# Edits to a minibinder against a DUF86 domain-containing protein

The starting design is a 65-residue minibinder whose two helices and connecting loop lie against a mostly helical surface of its target, a DUF86 domain-containing protein.

Target sequence: MDTTESILTSVKKLLGIDESYTHFDADLIMHINSVFSILGQMGVGPKKGFAISGADEKWSDFLEDDPGRLALVKSYMHLKVRLLFDLPTASSAVDAMNRQISEFEWRLFVAADNAAREGESQNG

Starting design: SSELKRQLELVREELEYVEATVDAIEAGEVGVEGGVKFLSFQLGRIRMELVRAIEEELRRRRAAQ

Folding the sequences together gives this model.
């Protein structure tokens, strides 16, 4: 995963929105930031919280030097933003996405908890 | 209804993740404070999903009468 790519640009690409088409940027930023708030509740990301204001913020600004966890975050962000921004009409599609969301949340929580506990043991 | 059954099956699957979280706390695989906070997050979403599923079912039953 390219951790230096813009968060907003990444999400637009995943939704099939051209980078130069800025009509939805304000709505997307609001949804992206609500997902960063949820990630913060799970212990993922900076302790003070994280938000974007435009196209300048990069995935590495959220989690430094952790492309494996950032790939999970990016996939989770895509699923959550898609449901918020462009809700599928088929119930089965929404169900499949919600199942993936639950799995990613569990994996993200475990990874973040393990990373925090490793930091605590190093303080000994 | 088939819609309620489908929604309740999703809830069953989410409860499996709740059990996995409890097991991880008891096994010492995750921290107690972080694990309990995550349980609270998981249970809050399940509660909202159950309320929505029940309200939709009652609405469907009224419409069928």
């Amino acid at each position: 995963m390219d951790t230096t790519e813009s968060i907003l640009t990444s999400v637009k690409k995943l939704l099939g929105i051209d980078e130069s088409y800025t009509h939805f940027d304000a709505d997307l930023i609001m949804h992206i930031n609500s997902v960063f708030s949820i990630l913060g509740q799970m212990g993922v990301g900076p302790k003070k919280g994280f938000a974007i204001s435009g196209a300048d913020e990069k995935w590495s600004d959220f989690l430094e030097d952790d492309p494996g966890r950032l790939a999970l975050v990016k996939s989770y962000m895509h699923l959550k933003v898609r449901l918020l921004f462009d809700l599928p009409t088929a119930s089965s599609a929404v169900d499949a996405m919600n199942r993936q969301i639950s799995e990613f949340e569990w994996r993200l929580f475990v990874a973040a908890d393990n990373a925090a506990r490793e930091g605590e043991s190093q303080n000994g | 209804s088939s819609e309620l059954k489908r929604q309740l099956e999703l809830v069953r699957e989410e409860l499996e993740y709740v059990e996995a979280t409890v097991d991880a706390i008891e096994a010492g695989e995750v921290g107690v404070e972080g694990g309990v906070k995550f349980l609270s997050f998981q249970l809050g979403r399940i509660r909202m999903e159950l309320v929505r599923a029940i309200e939709e079912e009652l609405r469907r039953r009224r419409a069928a009468q």

Binder helix 1 follows target residues D95 to W106, with salt bridges from R6 to target D95 and from E13 to target R99. The loop backbone hydrogen-bonds to target D113 and R117. On helix 2, F38 and F41 cover a largely hydrophobic patch around target M42, while R45 pairs with target E105. All structures and binding outcomes here are computed rather than measured.

## 1. A20R

A20, on helix 1, rests against target W106. In this model, A20R appears to leave the binder far better at binding the target. Arginine keeps the tryptophan contact and adds a salt bridge to target E103, probably because its long stem can lie against the ring while its charged tip reaches the acid. This variant becomes the working design.

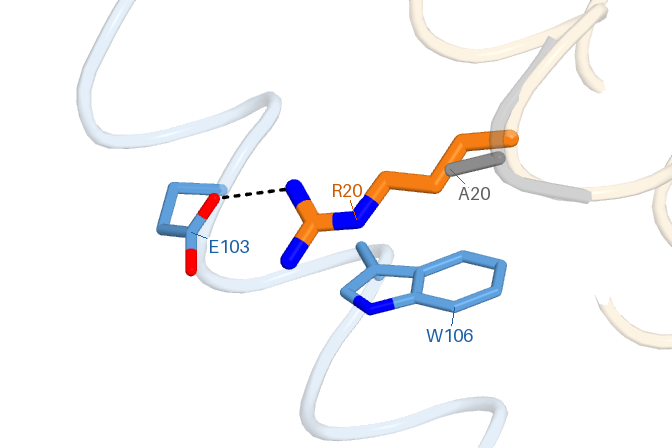
A20R beside target E103 and W106, with the old side chain gray, the new one orange and target residues blue. Here and below, any dashes link polar atoms that lie close in one sampled model; the discussion ignores those that don't recur across predictions.

## 2. T21M and V30T

T21 on helix 1 grazes target W106, and loop residue V30 lies against target F109 and V110. Once T21M and V30T are in the sequence, predicted affinity is far lower, and neither is kept. The variant cannot be placed reliably on the target, so contacts offer no explanation.

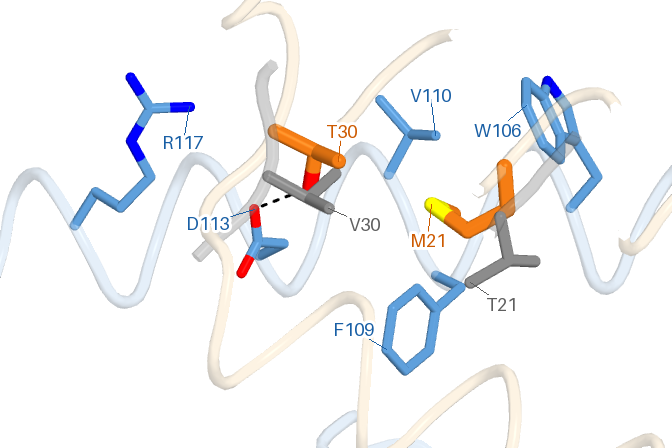
V30T and T21M with target W106, F109, V110, D113 and R117.

## 3. E13R and R20V

On helix 1, E13 pairs with target R99 and R20 with target E103. The variant with E13R and R20V is predicted to bind far worse. Both salt bridges disappear, and R13 puts a positive charge beside target R99. Either edit could be responsible, and both are dropped.

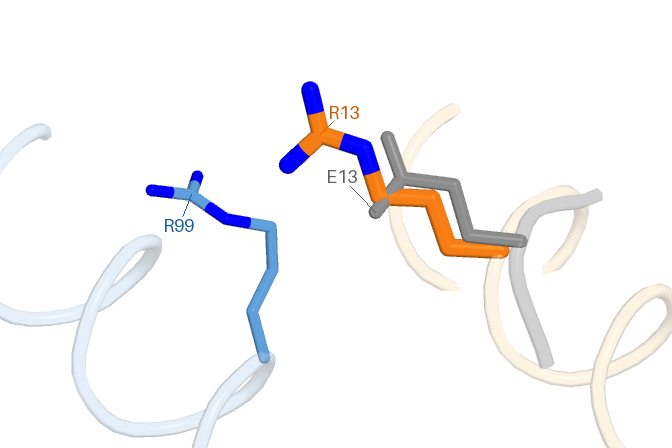
E13R beside target R99.

## 4. E14R

E14, on helix 1, only brushes target S102. In this model, E14R appears to leave binding no better or worse. Arginine hydrogen-bonds to S102, but binder L10 loses contact with target D95, possibly offsetting the gain. The working design stays as it is.

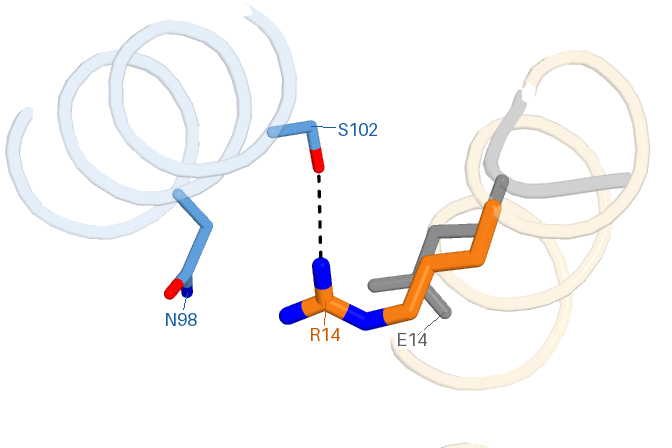
E14R with target N98 and S102.

## 5. R20L and G28M

R20 spans target E103 and W106, while loop residue G28 just reaches target R117. With R20L and G28M, expected affinity is lower. Leucine still meets W106 but cannot form the salt bridge, and methionine adds little contact. Binder Y17 also loses its hydrogen bond to E103, so poorer pairing with this acid is a likely cause. Neither edit is retained.

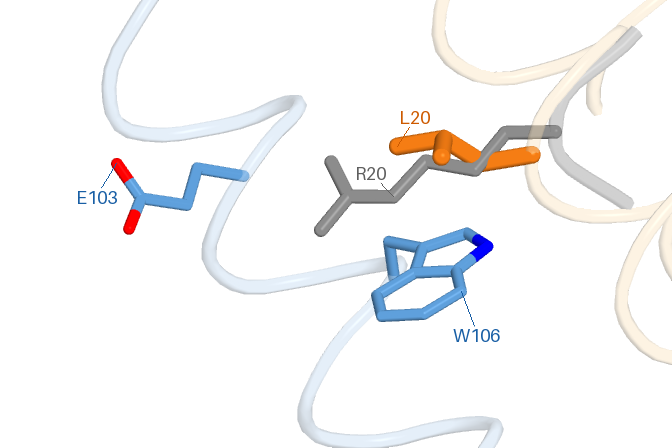
R20L with target E103 and W106.

## 6. R20M and G34S

R20M again replaces the partner of target E103, and G34S alters a helix 2 glycine that skims target F109 and D113. This variant is predicted to bind worse and is set aside. Serine gains a hydrogen bond to D113, but methionine contacts only target W106, suggesting that a long side chain cannot substitute for the charge.

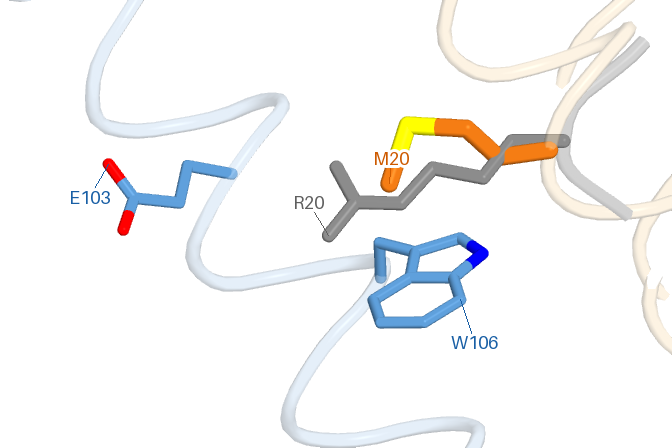
R20M with target E103 and W106.

## 7. F38A and F41R

On helix 2, F38 contacts target M42, E105, W106 and F109, while F41 contacts target I38, M42 and E105. In this model, F38A with F41R appears to make binding far worse. Alanine retains only F109, and arginine trades its position's packing for a salt bridge to E105. Uncovering the hydrophobic patch probably costs more than that bridge returns, and both phenylalanines stay.

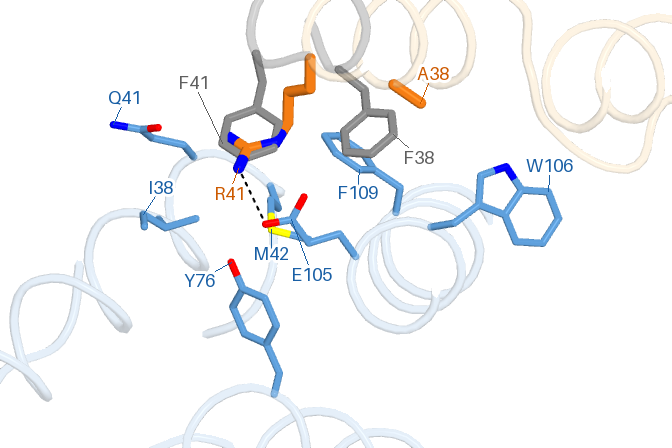
F41R and F38A with target residues including I38, M42, E105, W106 and F109.

## 8. E13Y and E14K

E13 forms a salt bridge with target R99, and E14 lightly touches target S102. Once E13Y and E14K are in the sequence, predicted affinity is higher. Tyrosine gives up the bridge but lies against both R99 and S102, while lysine makes little contact. Broader packing may explain the gain, although the shift in charge could also contribute. Both edits join the working design.

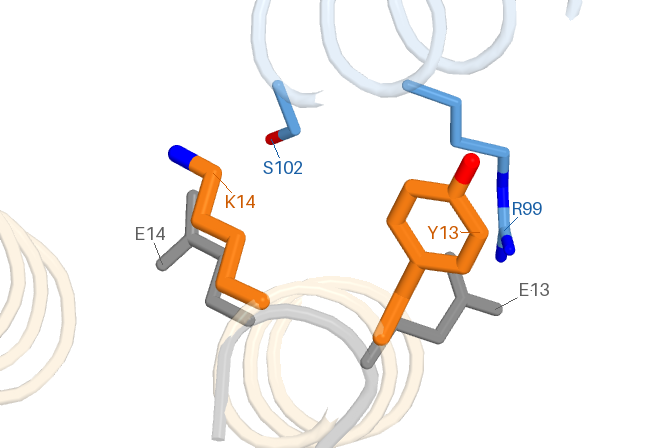
E13Y and E14K with target R99 and S102.

## 9. V22I

V22, on helix 1, has no lasting contact with the target. The V22I variant is predicted to bind about the same. Isoleucine also stays off the interface, which probably explains why the extra carbon matters little. Valine is retained.

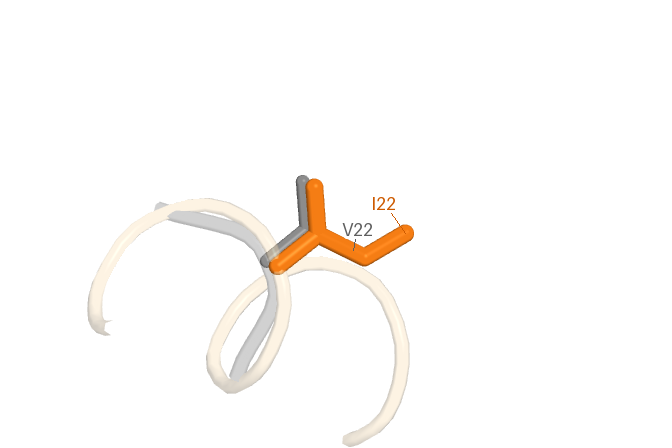
V22I, with no target residue near enough to draw.

## 10. G34F and F41W

G34 lies at the edge of target F109 and D113, and F41 rests on target I38, Q41, M42 and E105. In this model, G34F and F41W appear to weaken binding greatly, and both are discarded. Phenylalanine meets target F109, A112 and D113, while tryptophan hydrogen-bonds to Q41 but leaves M42. The added bulk may fit poorly, though the contacts do not clearly explain so large a loss.

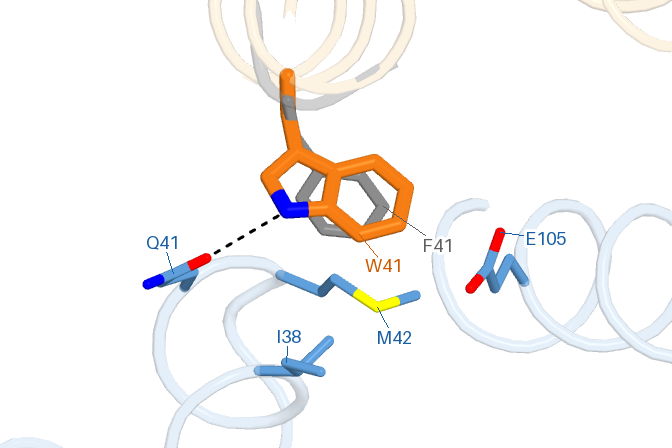
F41W with target I38, Q41, M42 and E105.

## 11. R6W and F38Y

R6, on helix 1, pairs with target D95 and hydrogen-bonds to the backbone of target S91, while F38 sits in the hydrophobic patch. With R6W and F38Y, computed affinity is lower. Tryptophan exchanges those polar links for contact with target V94, and tyrosine keeps target M42 and F109 but loses E105 and W106. Either loss may matter, and neither edit is kept.

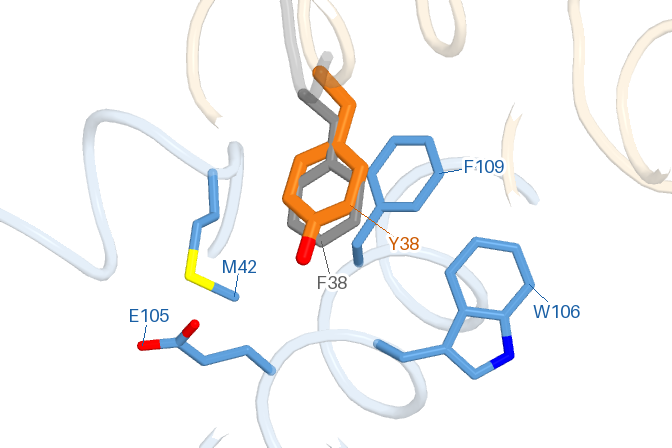
F38Y with target M42, E105, W106 and F109.

## 12. E29S and F41L

Loop residue E29 makes a backbone hydrogen bond with target R117, and F41 touches target I38, Q41, M42 and E105. The variant with E29S and F41L is expected to bind about the same. Serine preserves the backbone bond, which needs no particular side chain. Leucine contacts only M42, hinting that this is the contact that matters most here. The working design is unchanged.

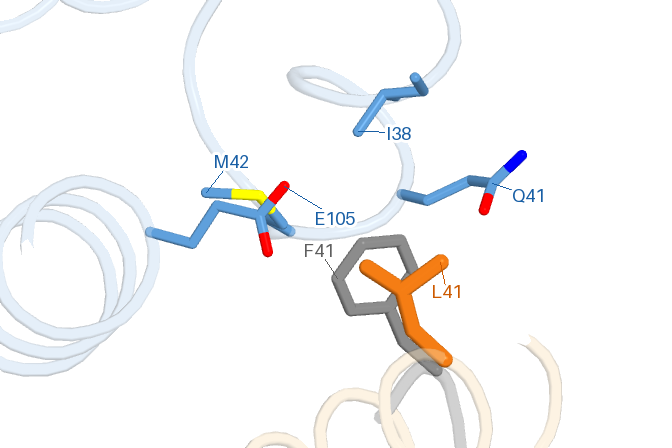
F41L with target I38, Q41, M42 and E105.

## 13. Y13W and Y17R

Y13 covers target R99 and S102. One turn along, Y17 lies against target S102, E103 and W106 and hydrogen-bonds to E103. In this model, Y13W with Y17R appears to leave binding worse. Tryptophan extends to E103 and arginine forms a salt bridge with it, but the packing of Y17 is gone, plausibly outweighing both gains. The tyrosines stay.

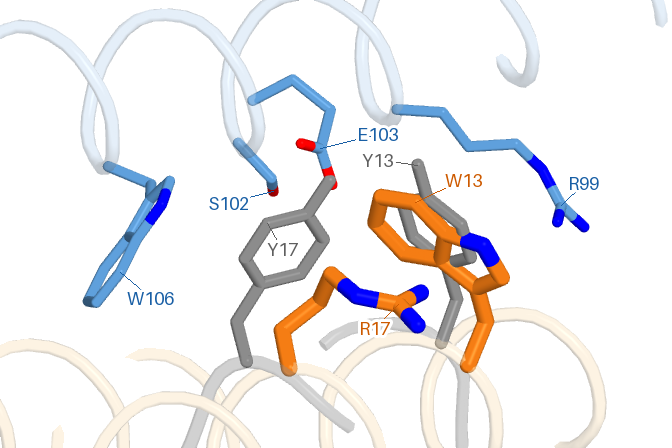
Y13W and Y17R with target R99, S102, E103 and W106.

## 14. L10M and G35N

L10 on helix 1 contacts target N98, and G35 on helix 2 grazes target F109. Once L10M and G35N are in the sequence, predicted affinity is far lower, and both are dropped. No dependable bound arrangement emerges. Asparagine may lack room where glycine fits, but this is conjecture.

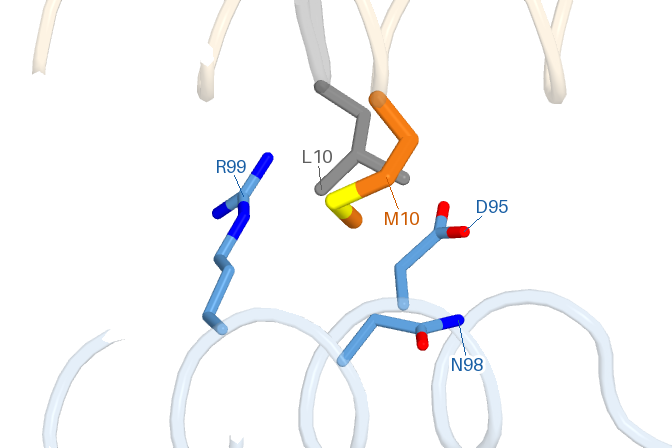
L10M with target D95, N98 and R99.

## 15. L10F and R20F

L10 sits against target N98, and R20 engages target E103 and W106. The variant with L10F and R20F is predicted to bind far worse. F10 adds contact with target R99 and F20 keeps W106, but E103 loses its salt bridge and its hydrogen bond from binder Y17. This fits the other replacements of R20, though L10F may share the cost. Neither is retained.

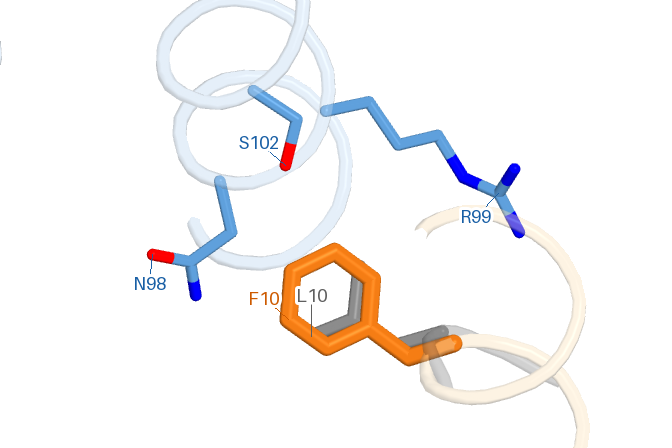
L10F with target N98, R99 and S102.

## 16. K14R and K37Q

K14 scarcely reaches target S102, and K37 on helix 2 has no persistent target contact. In this model, K14R and K37Q appear to improve binding. Arginine hydrogen-bonds to S102 and the backbone of target N98. Glutamine hydrogen-bonds to the backbone of target G40 and Q41 and rests against target M42. Either set of contacts could contribute, and both edits enter the working design.

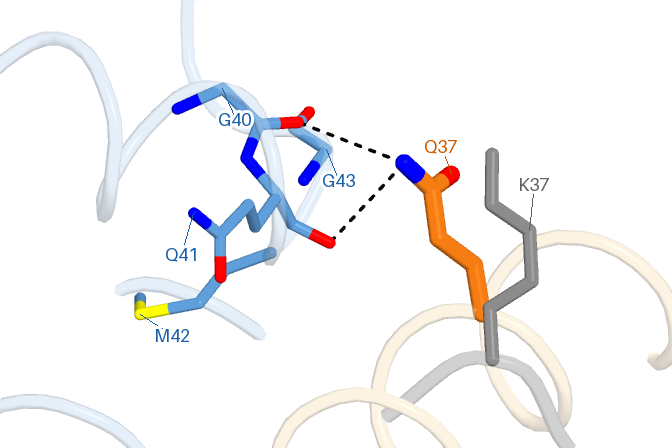
K37Q with target G40, Q41, M42 and G43.

## 17. R14N

R14 bonds to target S102 and the backbone of target N98. With R14N, expected affinity is lower. Asparagine keeps the S102 bond but seems too short to reach N98, and binder Q37 loses contact with target M42. These losses probably account for the decline, and arginine stays.

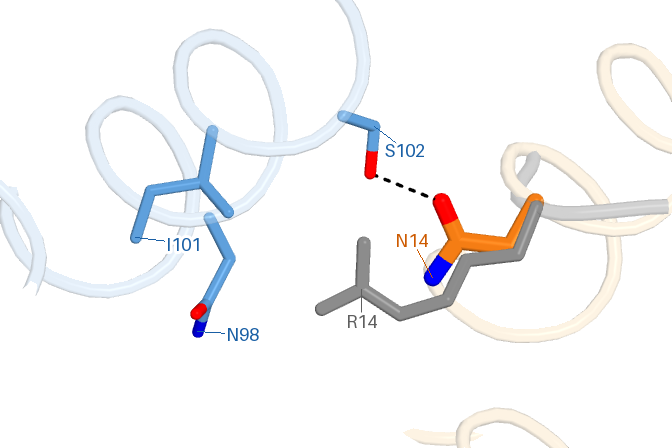
R14N with target N98, I101 and S102.

## 18. L10M and Q37E

L10 touches target N98, while Q37 engages target G40, Q41 and M42. The variant with L10M and Q37E is predicted to bind far worse and is discarded. Methionine spreads across target D95, N98 and R99, but glutamate disengages, probably because it lacks an amide to donate hydrogen bonds to backbone carbonyls. Binder R14 also loses its bond to N98, and binder F41 leaves M42. Both variants containing L10M fare poorly, so Q37E cannot be singled out.

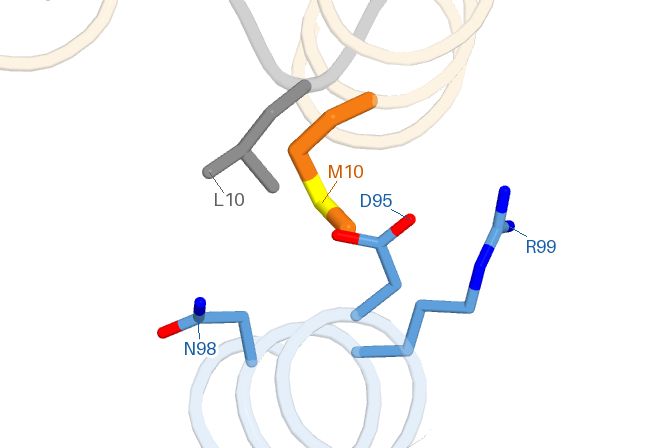
L10M with target D95, N98 and R99.

## The final design and what the target favors

The best design carries A20R, E13Y, E14R (by way of lysine) and K37Q. Its interface is modelled with confidence, and it is predicted to bind far better than the start.

Final design: SSELKRQLELVRYRLEYVERTVDAIEAGEVGVEGGVQFLSFQLGRIRMELVRAIEEELRRRRAAQ

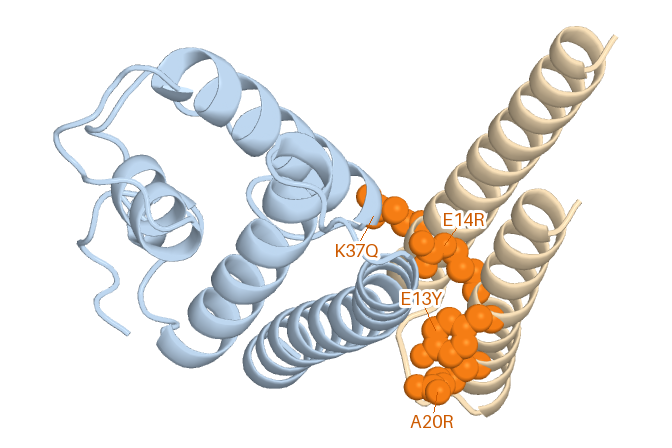
The final complex, with the target pale blue, the binder pale orange and side chains that differ from the start as orange spheres.

On binder helix 1, the predictions most clearly favor arginine at position 20, serving both target E103 and W106. They also favor tyrosines at 13 and 17 and an R6 paired with target D95, although that evidence comes from paired edits. At 14, arginine is preferred to asparagine, but offers no clear gain over glutamate in an earlier background.

On helix 2, the predictions favor glutamine at 37 for the target backbone, phenylalanine at 38, and phenylalanine or leucine at 41 to cover target M42. The loop's hydrogen bonds use backbone, and position 29 tolerates serine.

The predictions argue against hydrophobic replacements for R20, a positive charge beside target R99, and stripping the hydrophobic patch. Acid at 37, methionine at 10, added bulk at 34, 35 or 41, and T21M with V30T are also suspect, though none of these edits is tested alone.